Fitting a nanobody to ribosomal protein bS6

The binder covers a face of the target built mostly from beta strands, where hydrophobic side chains lie among charged ones and loops form the rim. The target is bS6, a small ribosomal subunit protein from Chloroflexota.

Target sequence: MKQYELVIVISPEVDQENSDKIINNLSTLVNSNEGTIEDWDRWGMRKLAYPINKFREGNYASSLINIDPAKVTTIEGNIRSNEDILRHLLTTKD

Starting nanobody: QVQLVESGGGLVQAGGSLRLSCAASGSISIIWLMGWYRQAPGKQRELVAAIDIFGDADYADSVKGRFTLSRDNAKNTVYLQMNSLKPEDTAVYYCNVRPDGEYWGQGTQVTVSS

A model of the two together, with the target as the first chain:
Amino acid sequence: MKQYELVIVISPEVDQENSDKIINNLSTLVNSNEGTIEDWDRWGMRKLAYPINKFREGNYASSLINIDPAKVTTIEGNIRSNEDILRHLLTTKD
Amino acid sequence: QVQLVESGGGLVQAGGSLRLSCAASGSISIIWLMGWYRQAPGKQRELVAAIDIFGDADYADSVKGRFTLSRDNAKNTVYLQMNSLKPEDTAVYYCNVRPDGEYWGQGTQVTVSS
């Protein structure tokens, strides 16, 4: 088992109800693959603004996951198949 | 409280290269943006390059194609590779990181001789 930090960006076109469904489905997926996931941090609608950057708008959420590294491919595959999740990052926590 | 440790500055001839690094430590959650600003004598501080947590970098027009920004999220460290340096790149370079808030490094001098 390893600990990971998962960050996702949900499309700003997705309403609160469907954003919650995305979050809950990911938690269920982690649990069904014998992992654990902590309560999500909901960062809300965020824009990353520098004077020369495009704004990167979306609903940002993050969580800590404990899961077998062999199951990570399944989690990331599910994330990539969801067109409402614009970006994700899964980083090992040492 | 966030501590920034900058390194890699110095004196270099025009056409040369330098690599700056900035490591963030302390009570840090997620650092959404990391980057570098620079300030030449008598000028305002200007953005050089910034990189988000996903690795997407943006650059000032004056450095595009010559500078490359990267970050290591596990180490909370950002690197600026500066190639084909010109005398107009001479400045104090400041690391900037943005978790929930904004932090600045002490600055490192880069001097490019003609």
């Amino acid at each position: 088992m390893k600990q990971y930090e998962l960050v996702i960006v949900i499309s700003p076109e997705v309403d609160q109800e469907n954003s919650d469904k995305i979050i809950n489905n990911l938690s269920t997926l982690v649990n069904s693959n014998e992992g654990t996931i902590e309560d999500w941090d909901r960062w809300g609608m965020r824009k990353l603004a520098y004077p020369i950057n495009k704004f990167r708008e979306g609903n940002y959420a993050s969580s800590l996951i404990n899961i077998d590294p062999a199951k990570v491919t399944t989690i990331e595959g599910n994330i990539r198949s969801n067109e409402d999740i614009l970006r994700h990052l899964l980083t090992t926590k040492d | 409280q966030v501590q920034l440790v900058e390194s890699g500055g110095g004196l270099v001839q025009a056409g040369g290269s330098l690599r700056l690094s900035c490591a963030a430590s302390g009570s840090i959650s997620i650092i959404w943006l990391m980057g570098w600003y620079r300030q030449a004598p008598g000028k305002q501080r200007e953005l050089v390059a910034a990189i988000d947590i996903f690795g997407d970098a943006d650059y000032a027009d004056s450095v595009k194609g010559r500078f490359t920004l990267s970050r290591d999220n596990a180490k909370n460290t950002v690197y600026l590779q500066m190639n084909s340096l010109k005398p107009e790149d001479t400045a104090v370079y400041y690391c900037n990181v943005r978790p929930d808030g904004e932090y600045w490094g002490q600055g490192t001098q880069v001097t490019v001789s003609s």

Residues are numbered sequentially along each chain, not by an antibody scheme. Nothing here is measured in a lab: all structures and outcomes are computed predictions. Each variant is built on the running best, initially the starting nanobody, and compared with it.

Binder Y59 in CDR2 grazes target I52, while N96 in CDR3 makes no lasting contact. Is the nanobody a worse binder after Y59K/N96V?

Prediction: Yes, it binds worse. The variant has no reliable placement on the target, which the sparse original contacts do not explain.

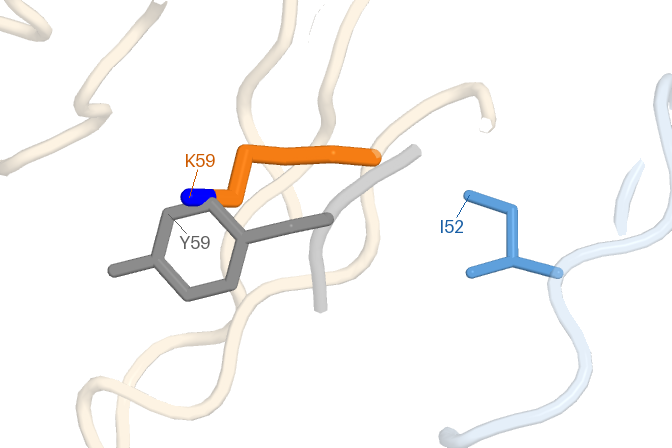
Y59K near target I52, with the old side chain gray, the new one orange and target residues blue. Here and below, any dashes link polar atoms that lie close in one sampled model; the text counts only contacts that most of the models share.

Binder S29 in CDR1 brushes target W43. In CDR2, D56 forms a salt bridge with target R87, and Y59 grazes target I52. Does S29F/D56L/Y59M still hold onto the target as well?

Prediction: No, it holds on less well, and its position is uncertain. Leucine cannot pair with arginine's charge, a plausible cost, though the other substitutions may contribute.

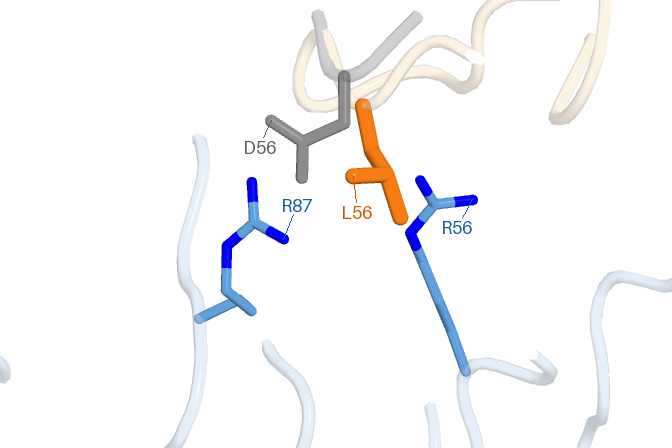
D56L laid onto the earlier pose, with target R56 and R87.

Binder S29 brushes target W43, its CDR1 neighbor W32 rests against target V7, W43, L48 and Y60, and P99 in CDR3 has no steady partner. Would ordering S29H/W32F/P99K give you a better binder?

Prediction: Yes, a better binder, and it becomes the running best. The pose shifts. H29 hydrogen-bonds to target E5 and meets L64, F32 trades target V7 for R46, and K99 just reaches target R46. The backbones of binder I28 and I30 gain hydrogen bonds to target K93 and E5 respectively, and binder I53 meets target V7. Firmer anchoring of CDR1 probably helps, but the credit is shared.

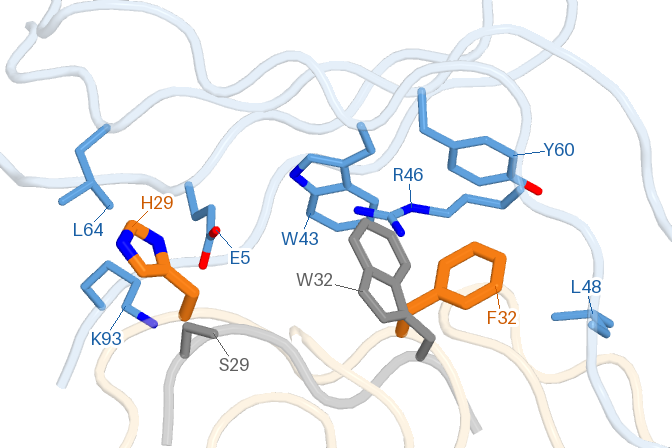
W32F and S29H with target E5, W43, R46, Y60 and L64.

Binder I30 lies against target E5 and bonds to it through the backbone. In CDR2, I53 touches target V7 and A57 has no stable contact. Is I30Y/I53V/A57T a worse binder than the running best?

Prediction: No, it binds better, and all three substitutions carry forward. Y30 keeps the backbone bond, extends across target V7, L89 and K93, and hydrogen-bonds to T91. V53 touches target V7 and W43, while T57 skims target K54 and F55. Binder H29 leaves target L64 for D41 and a hydrogen bond to S62, and binder K99 forms a salt bridge with target D41. Tyrosine seems suited to this mixed patch, offering a ring for packing and a hydroxyl for bonding.

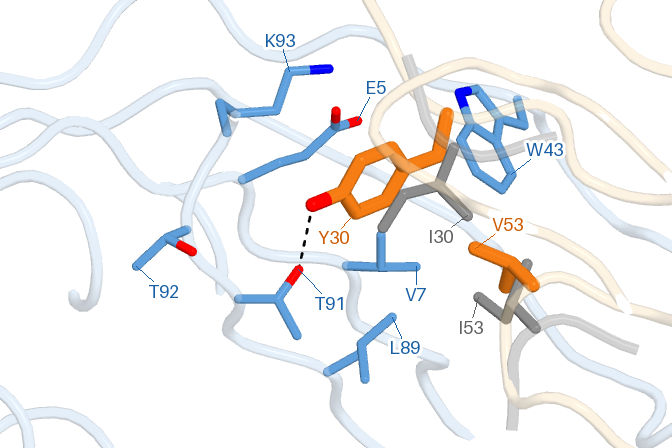
I30Y and I53V with target E5, V7, W43, L89, T91 and K93.

In CDR2, binder D52 leans on target F55, and F54 nestles among target V9, R87, H88 and L89. R98 in CDR3 has no steady contact. Does D52L/F54R/R98F hold on as well as before?

Prediction: No, it holds on far less well, with no dependable binding arrangement. Putting arginine into a partly hydrophobic site beside target R87 is a likely problem, although it is not tested alone.

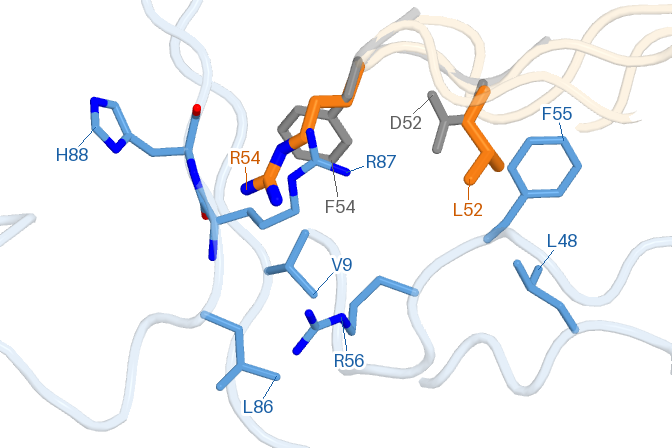
F54R and D52L laid onto the earlier pose, with target V9, F55, R87 and H88.

Binder H29 hydrogen-bonds to target E5 and S62 and rests against D41. Would ordering H29S give you a better binder?

Prediction: No, a far worse one, with no clear docking position. This single substitution shows how much the modelled interface depends on histidine. Serine can hydrogen-bond too, but is probably too short to span these partners.

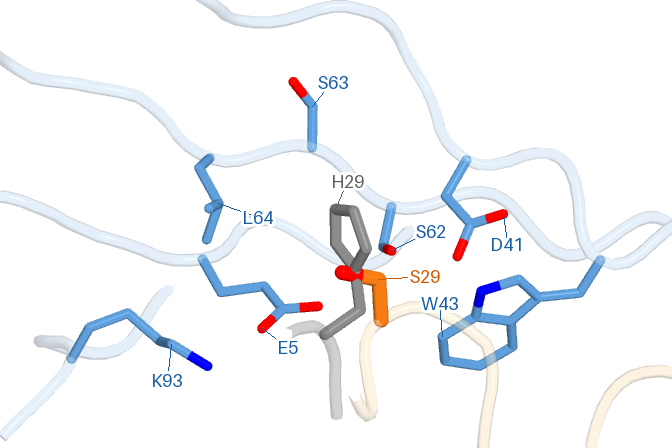
H29S laid onto the earlier pose, with target E5, D41 and S62.

Binder L33 in CDR1 touches target F55, and F54 sits among target V9, R87, H88 and L89. Is the nanobody a worse binder after L33V/F54W?

Prediction: Yes, it binds far worse and finds no settled pose. Tryptophan may be too bulky for the phenylalanine's site, or valine too short to stand in for leucine.

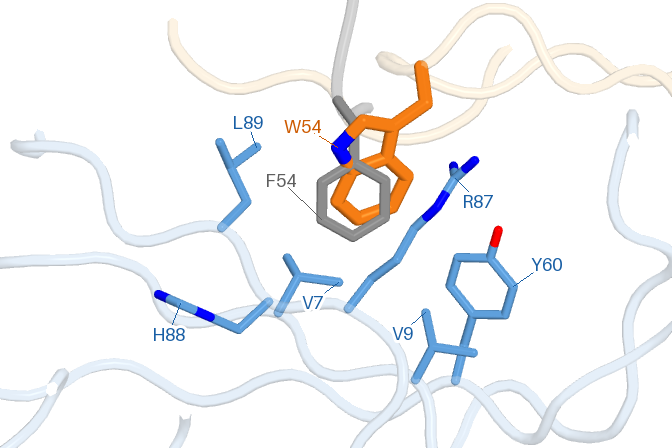
F54W with target V9, Y60, R87, H88 and L89.

Binder D58 in CDR2 lightly touches the target stretch from I52 to F55. Does D58E still hold on as well?

Prediction: Yes, about as well, so the running best stays. E58 lies against target I52 and K54, and binder H29 regains target L64. This peripheral position appears to accept a longer acid without benefiting from it.

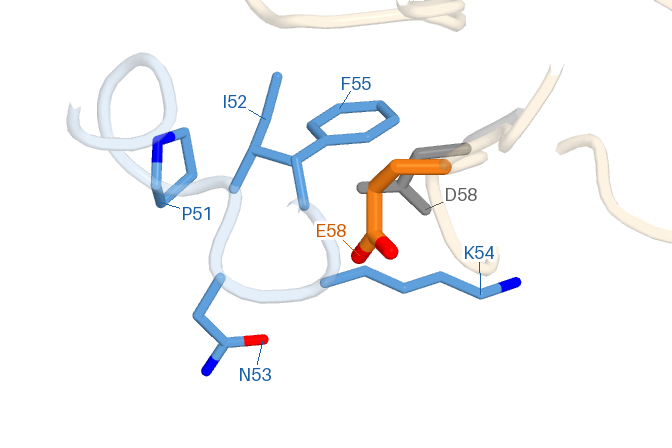
D58E beside target residues P51 through F55.

Binder I28 in CDR1 makes a backbone hydrogen bond to target K93, L33 touches target F55, and D100 in CDR3 grazes target R46. Would ordering I28M/L33Y/D100W give you a better binder?

Prediction: No, a far worse one that cannot be placed with confidence. Two new aromatic side chains might crowd the interface, but their effects cannot be separated.

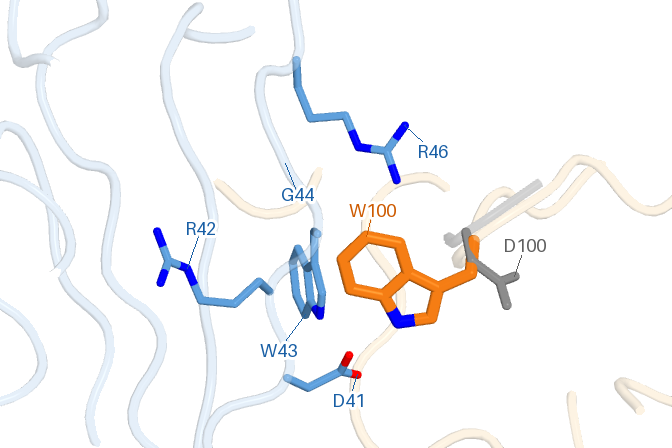
D100W laid onto the earlier pose, with target D41, W43 and R46.

Binder Y30 contacts target E5, V7, L89 and K93 and hydrogen-bonds to T91. Is the nanobody a worse binder after Y30I?

Prediction: Yes, it binds worse. Isoleucine keeps the backbone bond to target E5 and touches W43, but loses V7, L89, K93 and T91. Tyrosine's reach and hydroxyl therefore seem to matter in their own right.

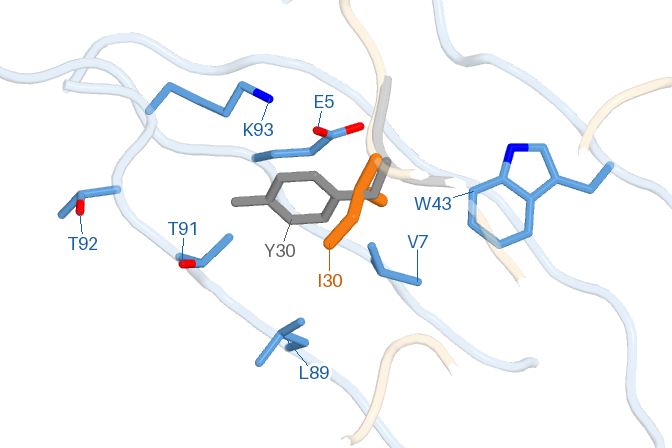
Y30I with target E5, V7, W43, L89, T91 and K93.

In CDR2, binder I51 brushes target F55, V53 sits against target V7 and W43, and T57 skims target K54 and F55. Does I51L/V53L/T57A hold on as well as before?

Prediction: No, it holds on far less well, and no convincing pose emerges. Each substitution removes a beta-branched residue, which could alter the shape of CDR2. Leucine may also fit poorly between target V7 and W43.

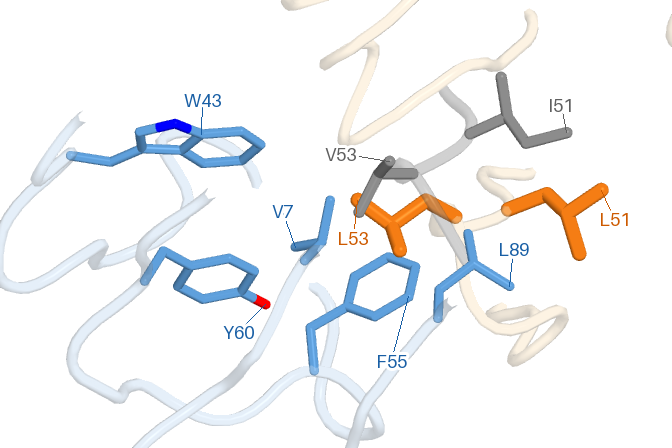
V53L and I51L with target V7, W43, F55 and Y60.

Binder H29 bonds to target E5 and S62, V53 contacts target V7 and W43, and D56 touches target F55 while pairing with R87. Would ordering H29G/V53L/D56E give you a better binder?

Prediction: No, a far worse one, without a trustworthy placement. Losing the histidine could be enough, given the H29S result, so this says little about the other substitutions.

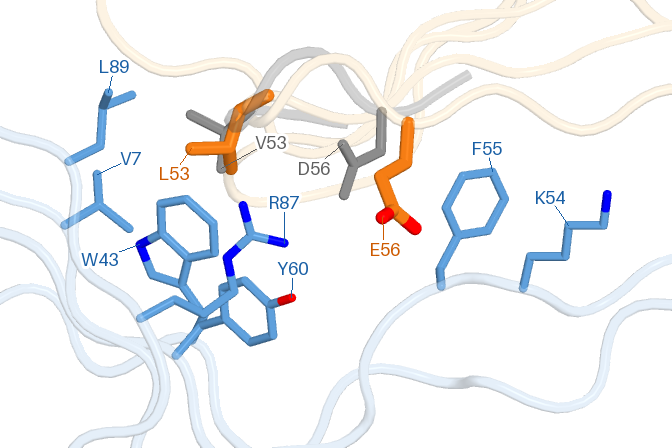
V53L and D56E with target V7, W43, F55 and R87.

Binder A50 in CDR2 rests on target F55, D58 brushes target I52 through F55, and D100 grazes target R46. Is A50P/D58S/D100K a worse binder than the running best?

Prediction: Yes, it binds far worse, with its position unresolved. Proline may distort the strand leading into the loop, and lysine brings a like charge near target R46. Either could contribute.

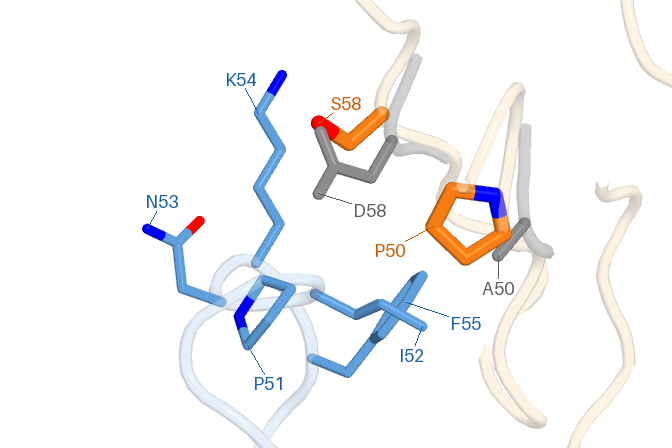
D58S and A50P laid onto the earlier pose, with target P51 through F55.

Binder H29 bonds to target E5 and S62, Y30 stretches from target E5 to T91 and K93, and V53 meets target V7 and W43. Does H29S/Y30I/V53I, which restores the starting residues here, hold on as well?

Prediction: No, it holds on less well. S29 only grazes target E5, I30 retains just its E5 contacts, and binder K99 loses its salt bridge to target D41, although I53 adds target Y60. The thinner CDR1 contacts are the likely cause. The drop is milder than for H29S alone, suggesting that these positions influence one another.

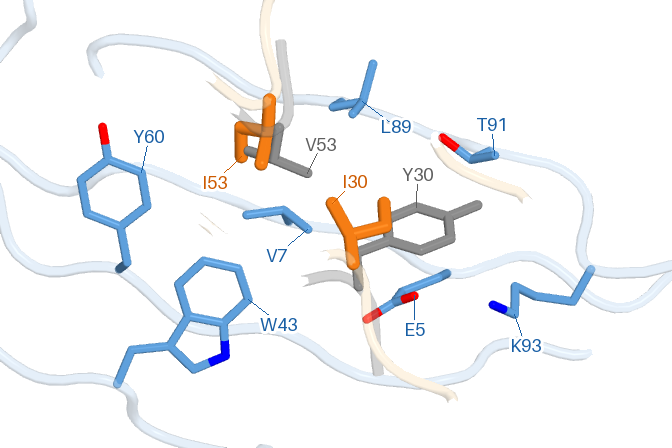
Y30I and V53I with target E5, V7, W43, Y60 and T91.

Binder I28 hydrogen-bonds to target K93 through its backbone. Would ordering I28K give you a better binder?

Prediction: Yes, a better binder, which becomes the running best. K28 keeps the backbone bond, while binder H29 gains target L64 and binder R98 meets target Y50. Lysine may suit a loop near the target's acidic residues, but it forms no salt bridge, and the contacts do not fully explain the gain.

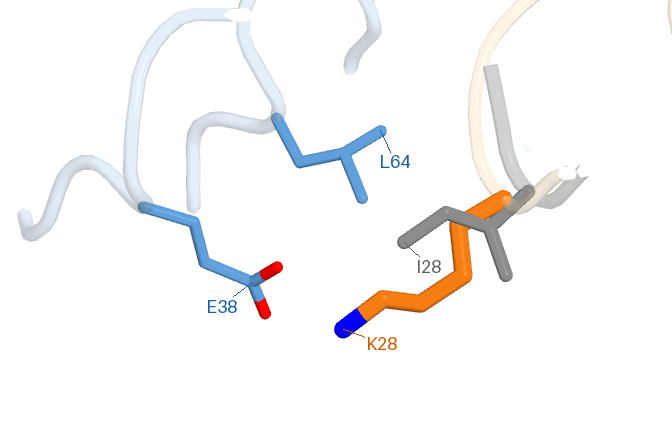
I28K with target E38 and L64.

Binder F32 lies against target W43, R46 and Y60, D52 touches target F55, and R98 rests on and hydrogen-bonds to target Y50. Is the nanobody a worse binder after F32V/D52V/R98T?

Prediction: No, it binds about the same, and the running best stays. V32 keeps target W43 and Y60 and swaps R46 for F55. V52 still touches target F55, while T98 has no steady partner. Binder framework residue L47 gains target Y50, but H29, A50 and V53 each lose some packing. Gains and losses may cancel, and none of the three replaced side chains appears indispensable.

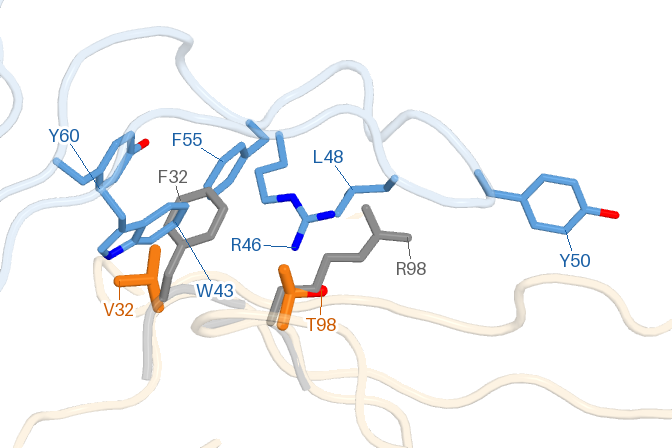
F32V and R98T with target W43, R46, Y50, F55 and Y60.

Binder D52 touches target F55, and K99 forms a salt bridge with target D41. Does D52N/K99L hold on as well as before?

Prediction: No, it holds on less well. N52 keeps target F55, and L99 meets target W43 and makes a backbone bond to R46. Amid other contact shifts, the salt bridge disappears. Since position 52 accepted valine in the preceding variant, losing lysine's charge is the likelier cause, though it is not isolated.

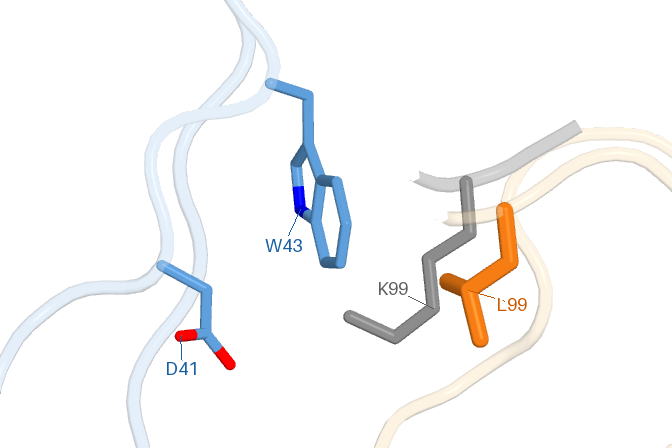
K99L with target D41 and W43.

With K28 beside it, binder H29 contacts target D41, S63 and L64 and hydrogen-bonds to S62. Would ordering H29S in this setting give you a better binder?

Prediction: No, a far worse one. Serine only brushes target E5 and D41, and binder R98 loses its packing against target Y50. Again, the short side chain seems unable to fill the histidine's place.

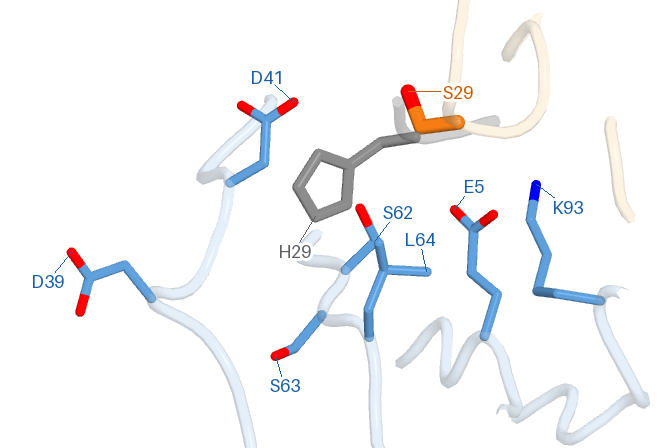
H29S with target E5, D41, S62, S63 and L64.

Binder I31 in CDR1 has no lasting contact, and R98 rests on and hydrogen-bonds to target Y50. Is I31V/R98E a worse binder than the running best?

Prediction: No, it binds better, and both substitutions are kept. E98 forms a salt bridge with target R46, while V31 skims target W43. Binder F54 gains target Y60 and binder D56 gains target A49 and Y50, as binder L33 and L47 give up contacts around target Y50 to F55. Replacing a like charge with an opposite one near target R46 probably helps, although V31 may contribute.

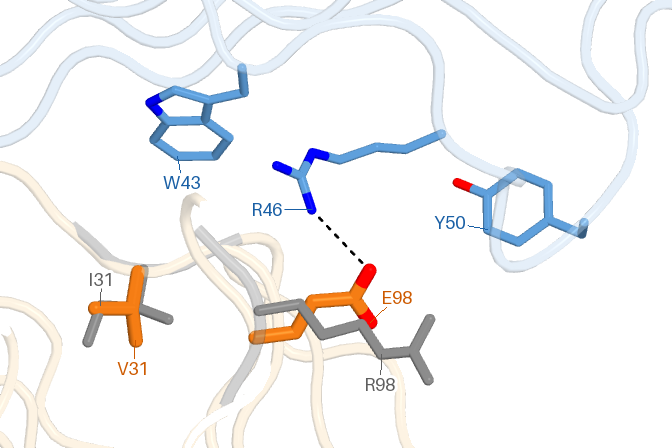
R98E and I31V with target W43, R46 and Y50.

This variant is the best overall. It is predicted to bind far better than the starting nanobody, with moderate confidence in the modelled interface.

Final nanobody: QVQLVESGGGLVQAGGSLRLSCAASGSKHYVFLMGWYRQAPGKQRELVAAIDVFGDTDYADSVKGRFTLSRDNAKNTVYLQMNSLKPEDTAVYYCNVEKDGEYWGQGTQVTVSS

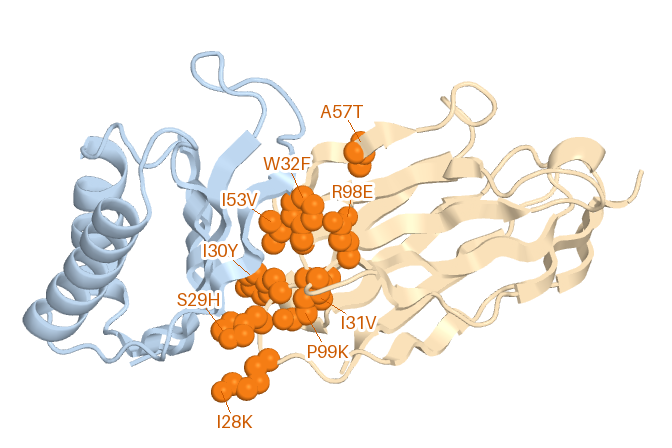
The final complex, with the target pale blue, the binder pale orange and side chains that differ from the start as orange spheres.

The predictions favor a binder anchored through CDR1. Histidine at binder position 29 fills the polar patch around target E5, D41 and S62, and tyrosine at 30 reaches target L89 and K93 and bonds to T91. Single substitutions support both choices, as well as lysine over isoleucine at 28.

Across the middle of the sheet, the predictions favor hydrophobic side chains: phenylalanine at binder position 32 against target W43 and Y60, where valine may also serve, valine at 53 against target V7 and W43, and phenylalanine at 54 among target V9, H88 and L89. Around them, they favor complementary charges, pairing binder D56 with target R87, binder E98 with target R46, and binder K99 with target D41. These preferences rest on combined substitutions and are less certain.

Above all, the predictions argue against a tiny side chain at binder position 29 or giving up the tyrosine at 30. More tentatively, they disfavor leucine at 53, arginine or tryptophan at 54, and replacing the charges at 56 or 99 with leucine.